Student: What chemical problem does this site on the RapH N-terminal domain-containing protein from Bacillus altitudinis pose for a nanobody?

Tutor: It sets a loop rich in acidic side chains beside helices bearing hydrophobic ones, so a binder has to accommodate charge and grease close together. Every structure here is predicted, and each effect on binding is a judgment computed from the modelled interface, never a measurement.

Student: Here are the sequences, numbered sequentially along each chain, without an antibody numbering scheme.

Target: MASIPSPVVAIKINEWYKHIKRFNVKEAQKLREEVRKEINVMEEDEQAVLYFQLMEFRHQLMTDYVQPSKEPLEKSDYLKAIEGQGKKMSAIILF

Starting nanobody: DVQLQASGGGSVQAGGSLRLSCVASQNISSFRSVGWYRQVPGSQRERVALIIRGLIMYAGSVEGRFTISRDNAKNSIYLQMNNLKPEDSAVYYCRARDGKSYWGQGTQVTVSS

Computed backbone of the complex, before any changes:
Amino acid sequence: MASIPSPVVAIKINEWYKHIKRFNVKEAQKLREEVRKEINVMEEDEQAVLYFQLMEFRHQLMTDYVQPSKEPLEKSDYLKAIEGQGKKMSAIILF
Amino acid sequence: DVQLQASGGGSVQAGGSLRLSCVASQNISSFRSVGWYRQVPGSQRERVALIIRGLIMYAGSVEGRFTISRDNAKNSIYLQMNNLKPEDSAVYYCRARDGKSYWGQGTQVTVSS
């Protein structure tokens, strides 16, 4: 029954973000795949889920910048929801 | 104190669809999260879909094929499963959580190739 603690996953999301900011695409993709597996067995934590989903969006922006697609980047339902929730959710991103 | 009754499982061929339903014995519209999990015998139960506060999350393996929803008027949680694959075969459990977790009894989904 043991799940992965959400802080452990959040730390890995932080490392993923460092590679996104530096455009280390290969390393960012590797960490993204690791986080995607761990988030499925992580304890429920709404802040960690939000952080993960925002990082997925940032990752997509990075890949679109280096290899632009003709298809527009679509917002997920969660991005639409956080845009309506205001500044509280933005504070999670600064972590 | 809250009982969840899962239904809608069954046997389908690959490429088919199923809709799982989960009815709560009490009002759960204010609960922090609702979700669907699945388990194959001998493996860890894994999260498949989650609504947590207003955020919806899916396991990568089902993204684009499965859709979680809720109907507060019917006090129900749903999982629409499309383009089913043999690896989706499992017992599916609904969960509702607000501090304490409540689980449904499970419904078997079997996808044959």
């Amino acid at each position: 029954m043991a799940s992965i603690p959400s802080p452990v996953v959040a730390i890995k999301i932080n490392e993923w973000y460092k590679h996104i900011k530096r455009f280390n695409v290969k390393e960012a993709q590797k960490l993204r795949e690791e986080v995607r597996k761990e988030i499925n067995v992580m304890e429920e934590d709404e802040q960690a889920v939000l952080y993960f989903q925002l990082m997925e969006f940032r990752h997509q922006l990075m890949t679109d910048y280096v290899q632009p697609s003709k298809e527009p980047l679509e917002k997920s339902d969660y991005l639409k929801a956080i845009e309506g929730q205001g500044k509280k959710m933005s504070a999670i991103i600064l972590f | 104190d809250v009982q969840l009754q899962a239904s809608g499982g069954g046997s389908v061929q690959a490429g088919g669809s199923l809709r799982l339903s989960c009815v709560a014995s009490q009002n759960i519209s204010s609960f922090r999260s609702v979700g669907w999990y699945r388990q194959v015998p001998g493996s860890q139960r894994e999260r498949v879909a989650l609504i947590i506060r207003g955020l919806i999350m899916y396991a990568g393996s089902v993204e684009g094929r499965f859709t979680i929803s809720r109907d507060n008027a019917k006090n129900s949680i749903y999982l629409q499963m499309n383009n089913l694959k043999p690896e989706d075969s499992a017992v599916y459990y609904c969960r509702a959580r607000d501090g304490k977790s409540y689980w449904g009894q499970g419904t078997q989904v079997t996808v044959s190739s």

Mutations are in the binder, and each design is compared with the best so far, the template. In CDR3, Arg97 lies against the target's Glu44 and forms a salt bridge with it. What does R97E do?

Tutor: It ranks worse, and no reliable pose emerges. Putting a negative charge beside Glu44 probably turns attraction into repulsion.

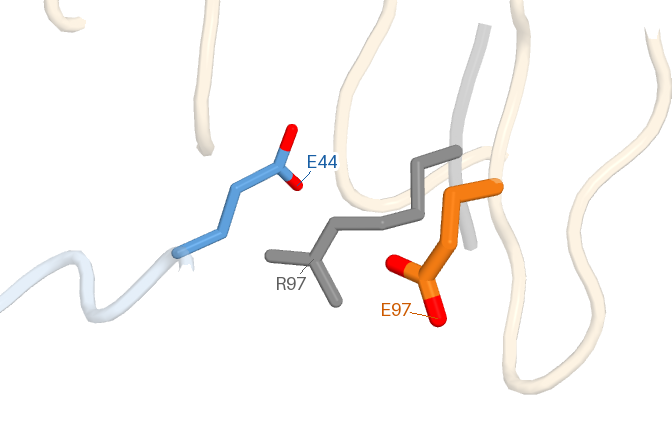
R97E near the target's Glu44, with the old side chain gray, the new one orange and target residues blue. Dashes in these pictures mark polar contacts in a single prediction; the discussion ignores those that don't recur across predictions.

Student: What about S33G with G54Y? Ser33 in CDR1 hydrogen-bonds to the target's Glu44, while Gly54 in CDR2 only grazes its Ala81.

Tutor: The pair is predicted to be very damaging, leaving the binder's placement uncertain. Glycine has no hydroxyl to offer, and tyrosine may crowd a tight spot, but their effects cannot be separated.

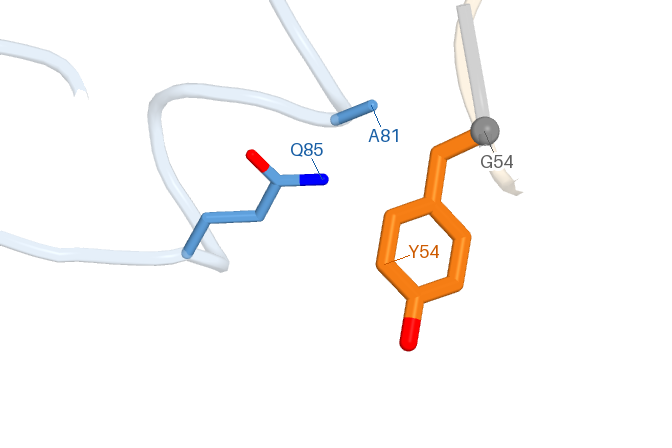
G54Y laid onto the template's pose, with the target's Ala81 and Gln85.

Student: Leu55 in CDR2 rests on the target's Val49, Leu50 and Tyr78, and Arg95 in CDR3 forms a salt bridge with its Glu44. Suppose we combine L55E and R95S.

Tutor: That is expected to be a weaker binder, with no dependable pose. It puts a charge on a hydrophobic patch and removes a partner for Glu44; either could be responsible.

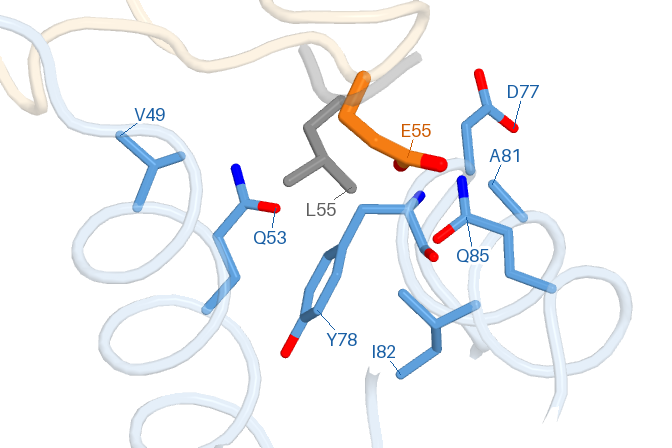
L55E laid onto the template's pose, with target residues including Val49, Gln53 and Tyr78.

Student: And L55P with Y58D? That changes the same leucine, plus a CDR2 tyrosine that just brushes the target's Asn40.

Tutor: This design ranks far worse and cannot be placed with confidence. Proline may distort the loop, and aspartate brings negative charge toward an acidic site, though neither is tested alone.

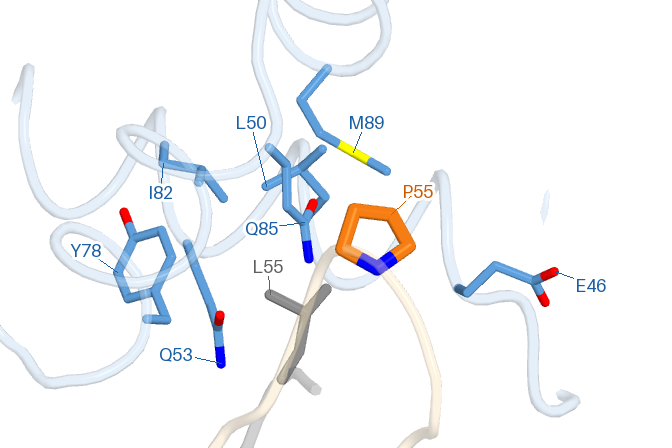
L55P laid onto the template's pose, with target residues including Leu50, Gln53 and Tyr78.

Student: Ile56 in CDR2 makes a backbone hydrogen bond to the target's Gln53. How does I56T fare?

Tutor: It is predicted to be tolerated, ranking about level, so the template stays. Threonine keeps the bond, as makes sense for a contact made through the main chain.

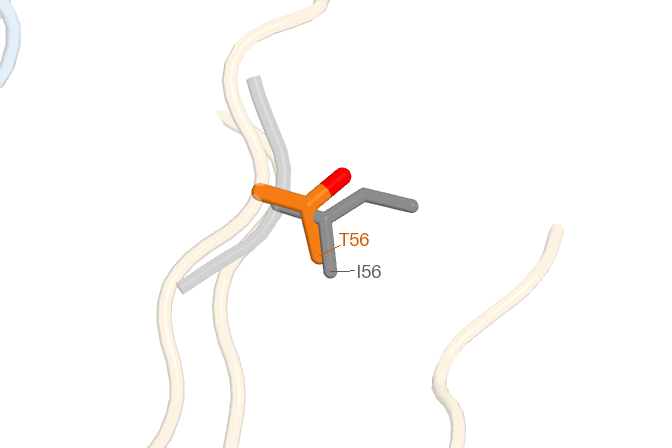
I56T, with no target residue near enough to be drawn.

Student: The binder's Leu50, in CDR2, leans on the target's Glu44. What happens with L50V?

Tutor: The ranking is worse, and the pose is unresolved. Valine is still hydrophobic but shorter, so it may not reach far enough to fill that space.

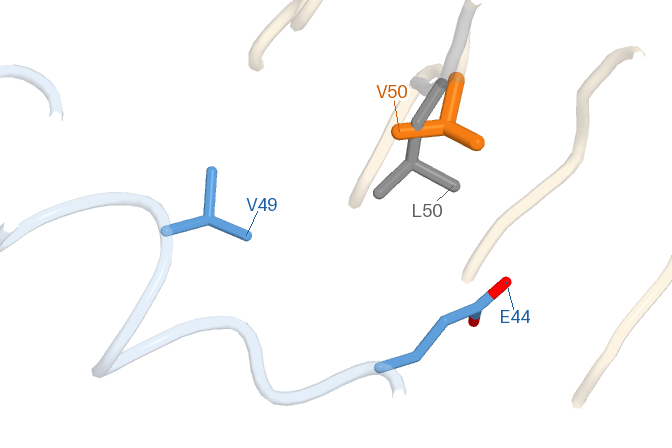
L50V laid onto the template's pose, with the target's Glu44 and Val49.

Student: Then L50N, which puts a polar side chain where that leucine meets Glu44?

Tutor: It is expected to be a much weaker binder, again without a trustworthy pose. Together with valine, this suggests that the position needs both leucine's reach and its nonpolar surface, even beside an acid.

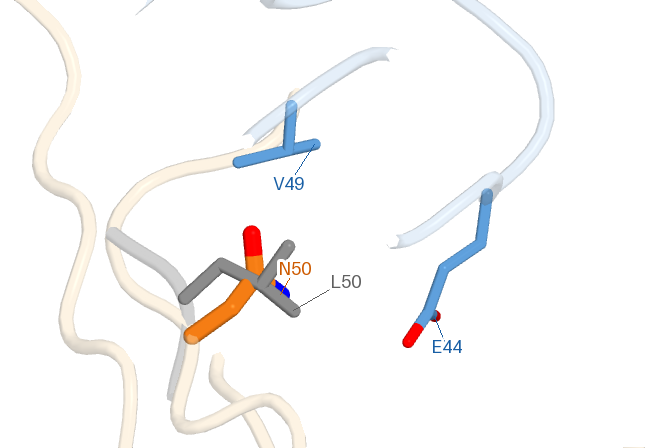
L50N, with the target's Glu44 and Val49.

Student: Arg32 in CDR1 makes only glancing contact with the target's Glu46, and Arg97 has its salt bridge to Glu44. What of R32L with R97H?

Tutor: Together they are predicted to be damaging, and no clear arrangement appears. Histidine is short and mostly neutral, so both mutations remove positive charge facing glutamates. That is a plausible cause, though I cannot apportion it.

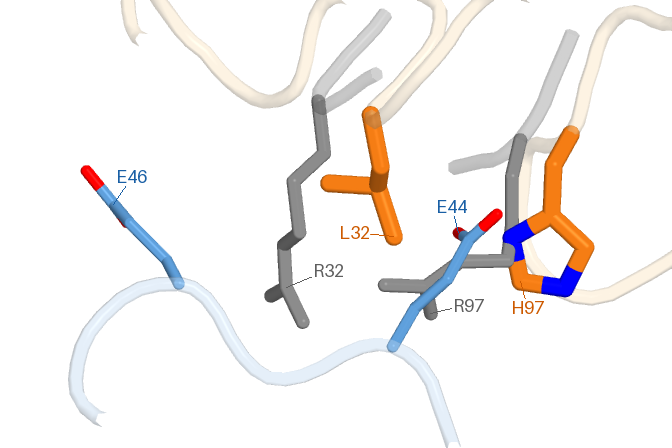
R97H and R32L, with the target's Glu44 and Glu46.

Student: Ile52 in CDR2 sits against the target's Glu46 and Val49, and Leu55 covers the hydrophobic patch. How about I52R plus L55Y?

Tutor: They rank far worse, with the binding geometry left in doubt. Both replacements are larger and more polar, and either may disrupt the fit around Val49.

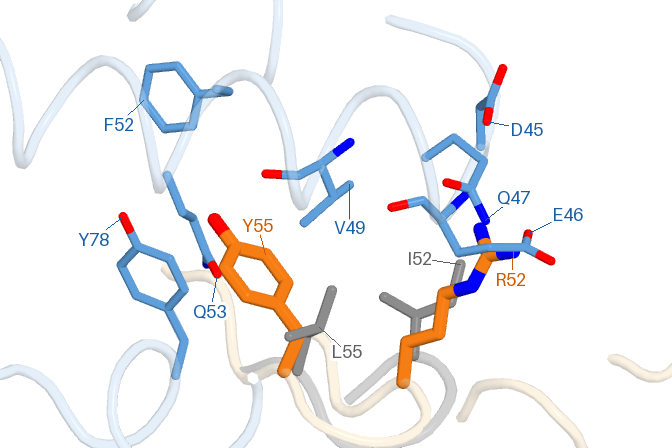
L55Y and I52R laid onto the template's pose, with target residues including Glu46, Val49, Phe52 and Tyr78.

Student: What does I56R do, at the position whose backbone bonds to the target's Gln53?

Tutor: It ranks better and becomes the template. The backbone bond persists. Elsewhere, Arg32 gains a salt bridge to the target's Glu46, the framework's Arg47 a backbone hydrogen bond to Asn40, and Ile52 contact with Glu44. The binder's Tyr37 loses its hydrogen bond to Glu44, and Arg97 its packing there. Extra positive charge may suit this acidic site, but Arg56 makes no new contact that explains the gain.

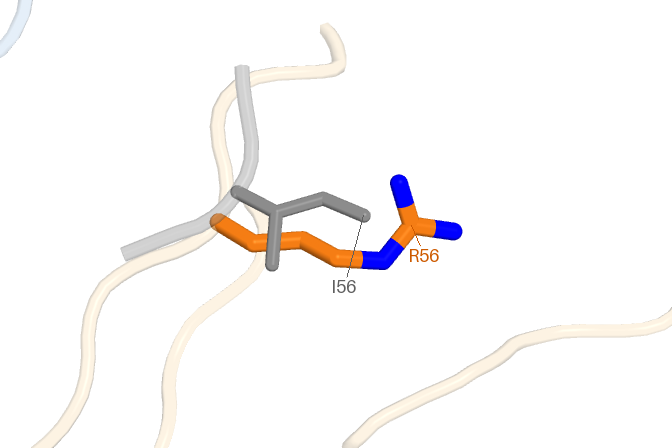
I56R, with no target residue within drawing range.

Student: On that template, consider L50A with R53E. The binder's Leu50 touches the target's Glu44, while Arg53 in CDR2 lies along its Glu46 and forms a salt bridge.

Tutor: Expect a much weaker binder, for which no convincing pose is found. Alanine probably leaves a gap, and the new glutamate may repel Glu46. Their shares are unknown.

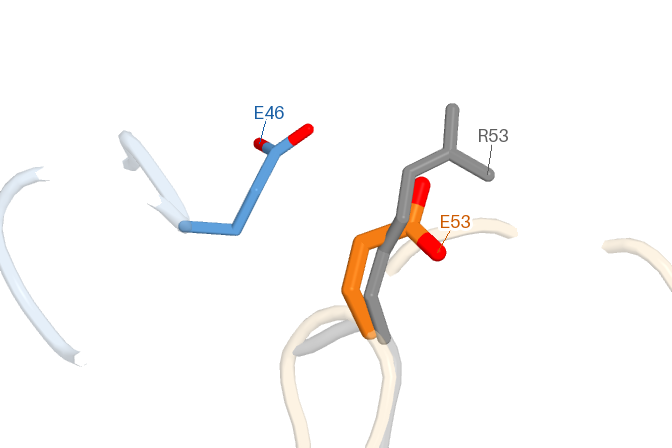
R53E laid onto the template's pose, with the target's Glu46.

Student: And R53M with R56K? Those replace the arginine paired with the target's Glu46 and the one backbone-bonded to its Gln53.

Tutor: The combination is predicted to be advantageous, and both mutations are carried forward. The pose shifts. Met53 nestles against the target's Glu46, Val49, Leu50, Gln85 and Met89 and takes over the backbone bond to Gln53, while Lys56 only skims Asn40. Leu55 leaves the target's Leu50 and picks up Ile39 and Phe52, and Arg32 now packs against Glu46. The binder's Arg45 loses contact with Met1, and Arg47 a backbone bond to Asn40. Broader hydrophobic packing may outweigh the lost salt bridge, but this design cannot credit either mutation alone.

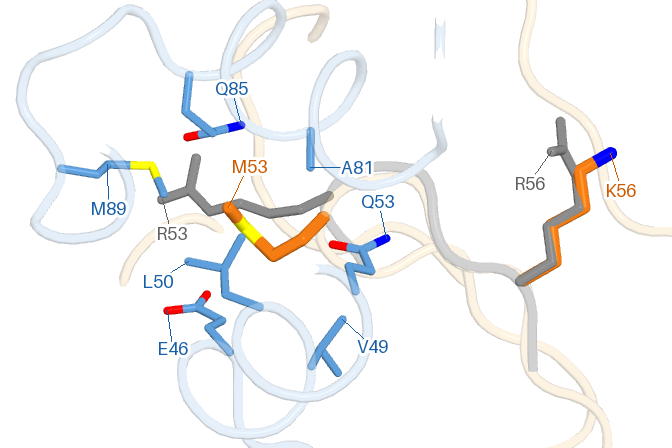
R53M and R56K, with the old binder laid onto the new pose and target residues including Glu46, Val49, Leu50 and Gln53.

Student: In this pose, Met57 in CDR2 rests against the target's Asn40. What about M57S?

Tutor: It ranks far worse. Serine does hydrogen-bond to Asn40, but Met53 loses the target's Val49, Leu55 loses Ile39, and the framework's Glu63 loses its hydrogen bond to Asn40. Methionine's bulk seems to support the neighboring packing in a way a small polar group cannot.

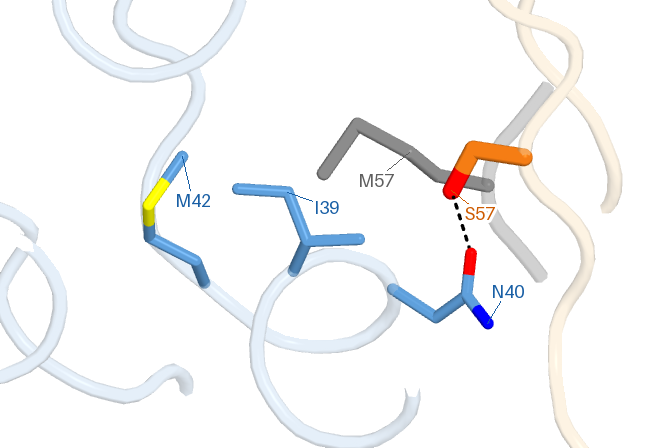
M57S, with the target's Ile39, Asn40 and Met42.

Student: Ile52 now contacts the target's Glu44, Glu46 and Val49. Does I52L matter?

Tutor: It is expected to give a stronger binder, and this becomes the template. Leucine keeps Glu44 and Val49 but lets go of Glu46, and the binder's Glu63 loses its bond to Asn40. Different branching may fit more comfortably, though the contacts do not explain the improvement.

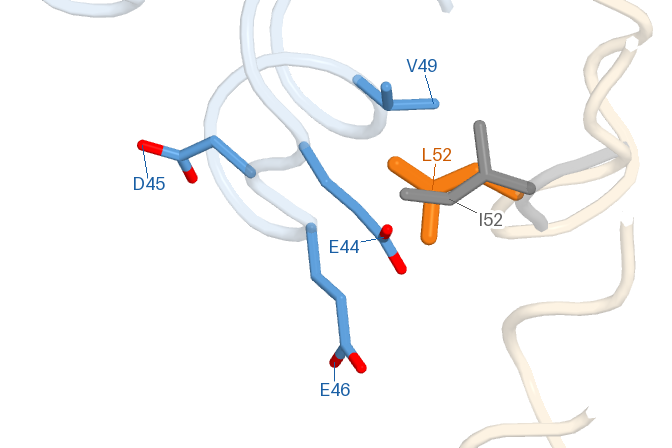
I52L, with the target's Glu44, Asp45, Glu46 and Val49.

Student: With Leu52 in place, Met57 still lies against the target's Asn40. How does M57S fare here?

Tutor: It is predicted to be severely damaging, and this time the pose is uncertain too. Seeing that on both templates strengthens the inference that this position needs bulk.

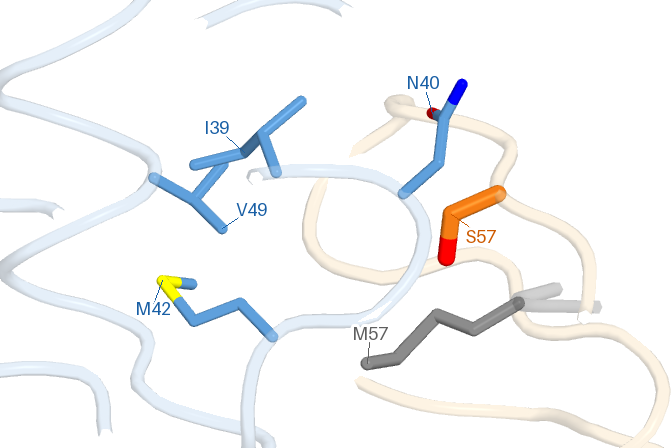
M57S, with the target's Ile39, Asn40, Met42 and Val49.

Student: Arg32 now has both packing and a salt bridge with the target's Glu46. What does R32H do?

Tutor: That design ranks worse. Histidine hardly reaches Glu46, and although the binder's Tyr37 regains its hydrogen bond to Glu44, this apparently cannot compensate. Arginine's length and charge probably both help.

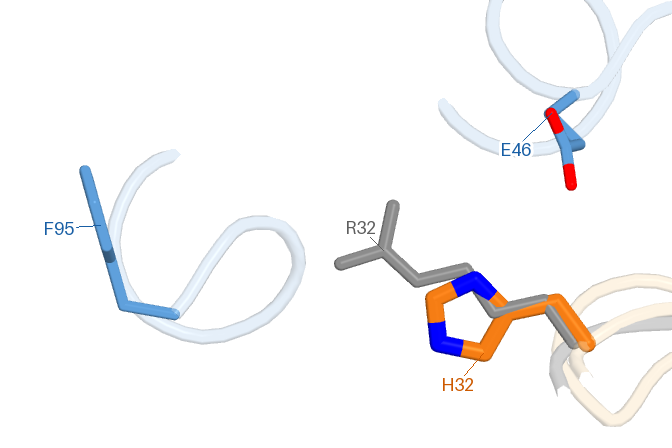
R32H, with the target's Glu46 and Phe95.

Student: Lys56 has only slight contact with the target's Asn40. What about K56R?

Tutor: It ranks about the same, so lysine stays. Arginine is just as peripheral. Their equivalence suggests that R53M supplied the gain when it arrived together with R56K.

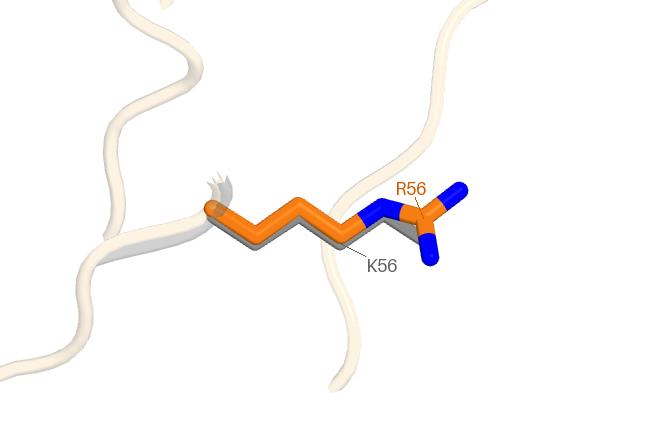
K56R, with no target residue close enough to appear.

Student: Which design is best overall?

Tutor: The one carrying I52L, R53M and I56K, all in CDR2. It ranks far better than the start, although its predicted interface is only moderately confident.

Its sequence is: DVQLQASGGGSVQAGGSLRLSCVASQNISSFRSVGWYRQVPGSQRERVALILMGLKMYAGSVEGRFTISRDNAKNSIYLQMNNLKPEDSAVYYCRARDGKSYWGQGTQVTVSS

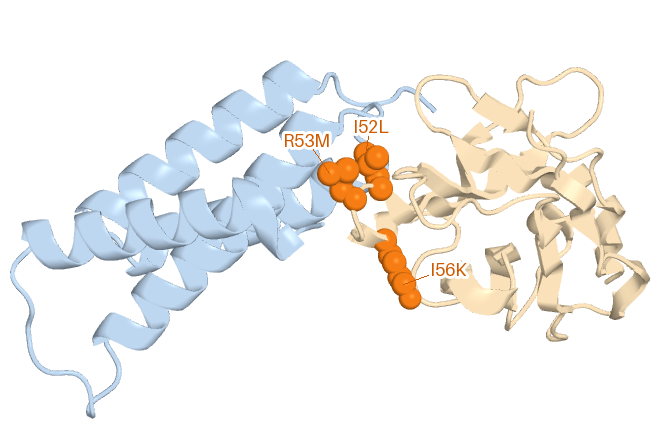
The final complex, with the target pale blue, the binder pale orange and the side chains that differ from the start as orange spheres.

Student: So what does this target want from a binder?

Tutor: The predictions favor positive and polar partners for its glutamates: the binder's Arg95, Arg97 and Ser33 at Glu44, and Arg32 at Glu46. Arg32 and Arg97 have support from single mutations, while Arg95 and Ser33 change only in pairs.

They also favor a hydrophobic CDR2. The binder's Leu50 packs against Glu44, Leu52 against Glu44 and Val49, Met53 against Glu46, Val49 and the target's Leu50, and Leu55 against Ile39, Val49 and Phe52. Met57 supplies bulk at Asn40, with Arg47 and Tyr58 adding hydrogen bonds involving the backbone nearby. Position 56 is more permissive, with lysine or arginine favored.

The predictions argue against acids facing the glutamates, histidine in place of Arg32, and smaller or polar side chains at binder positions 50 and 57. Designs that put charge at 52 or 55, or proline or tyrosine at 55, also rank worse, though only as part of paired mutations.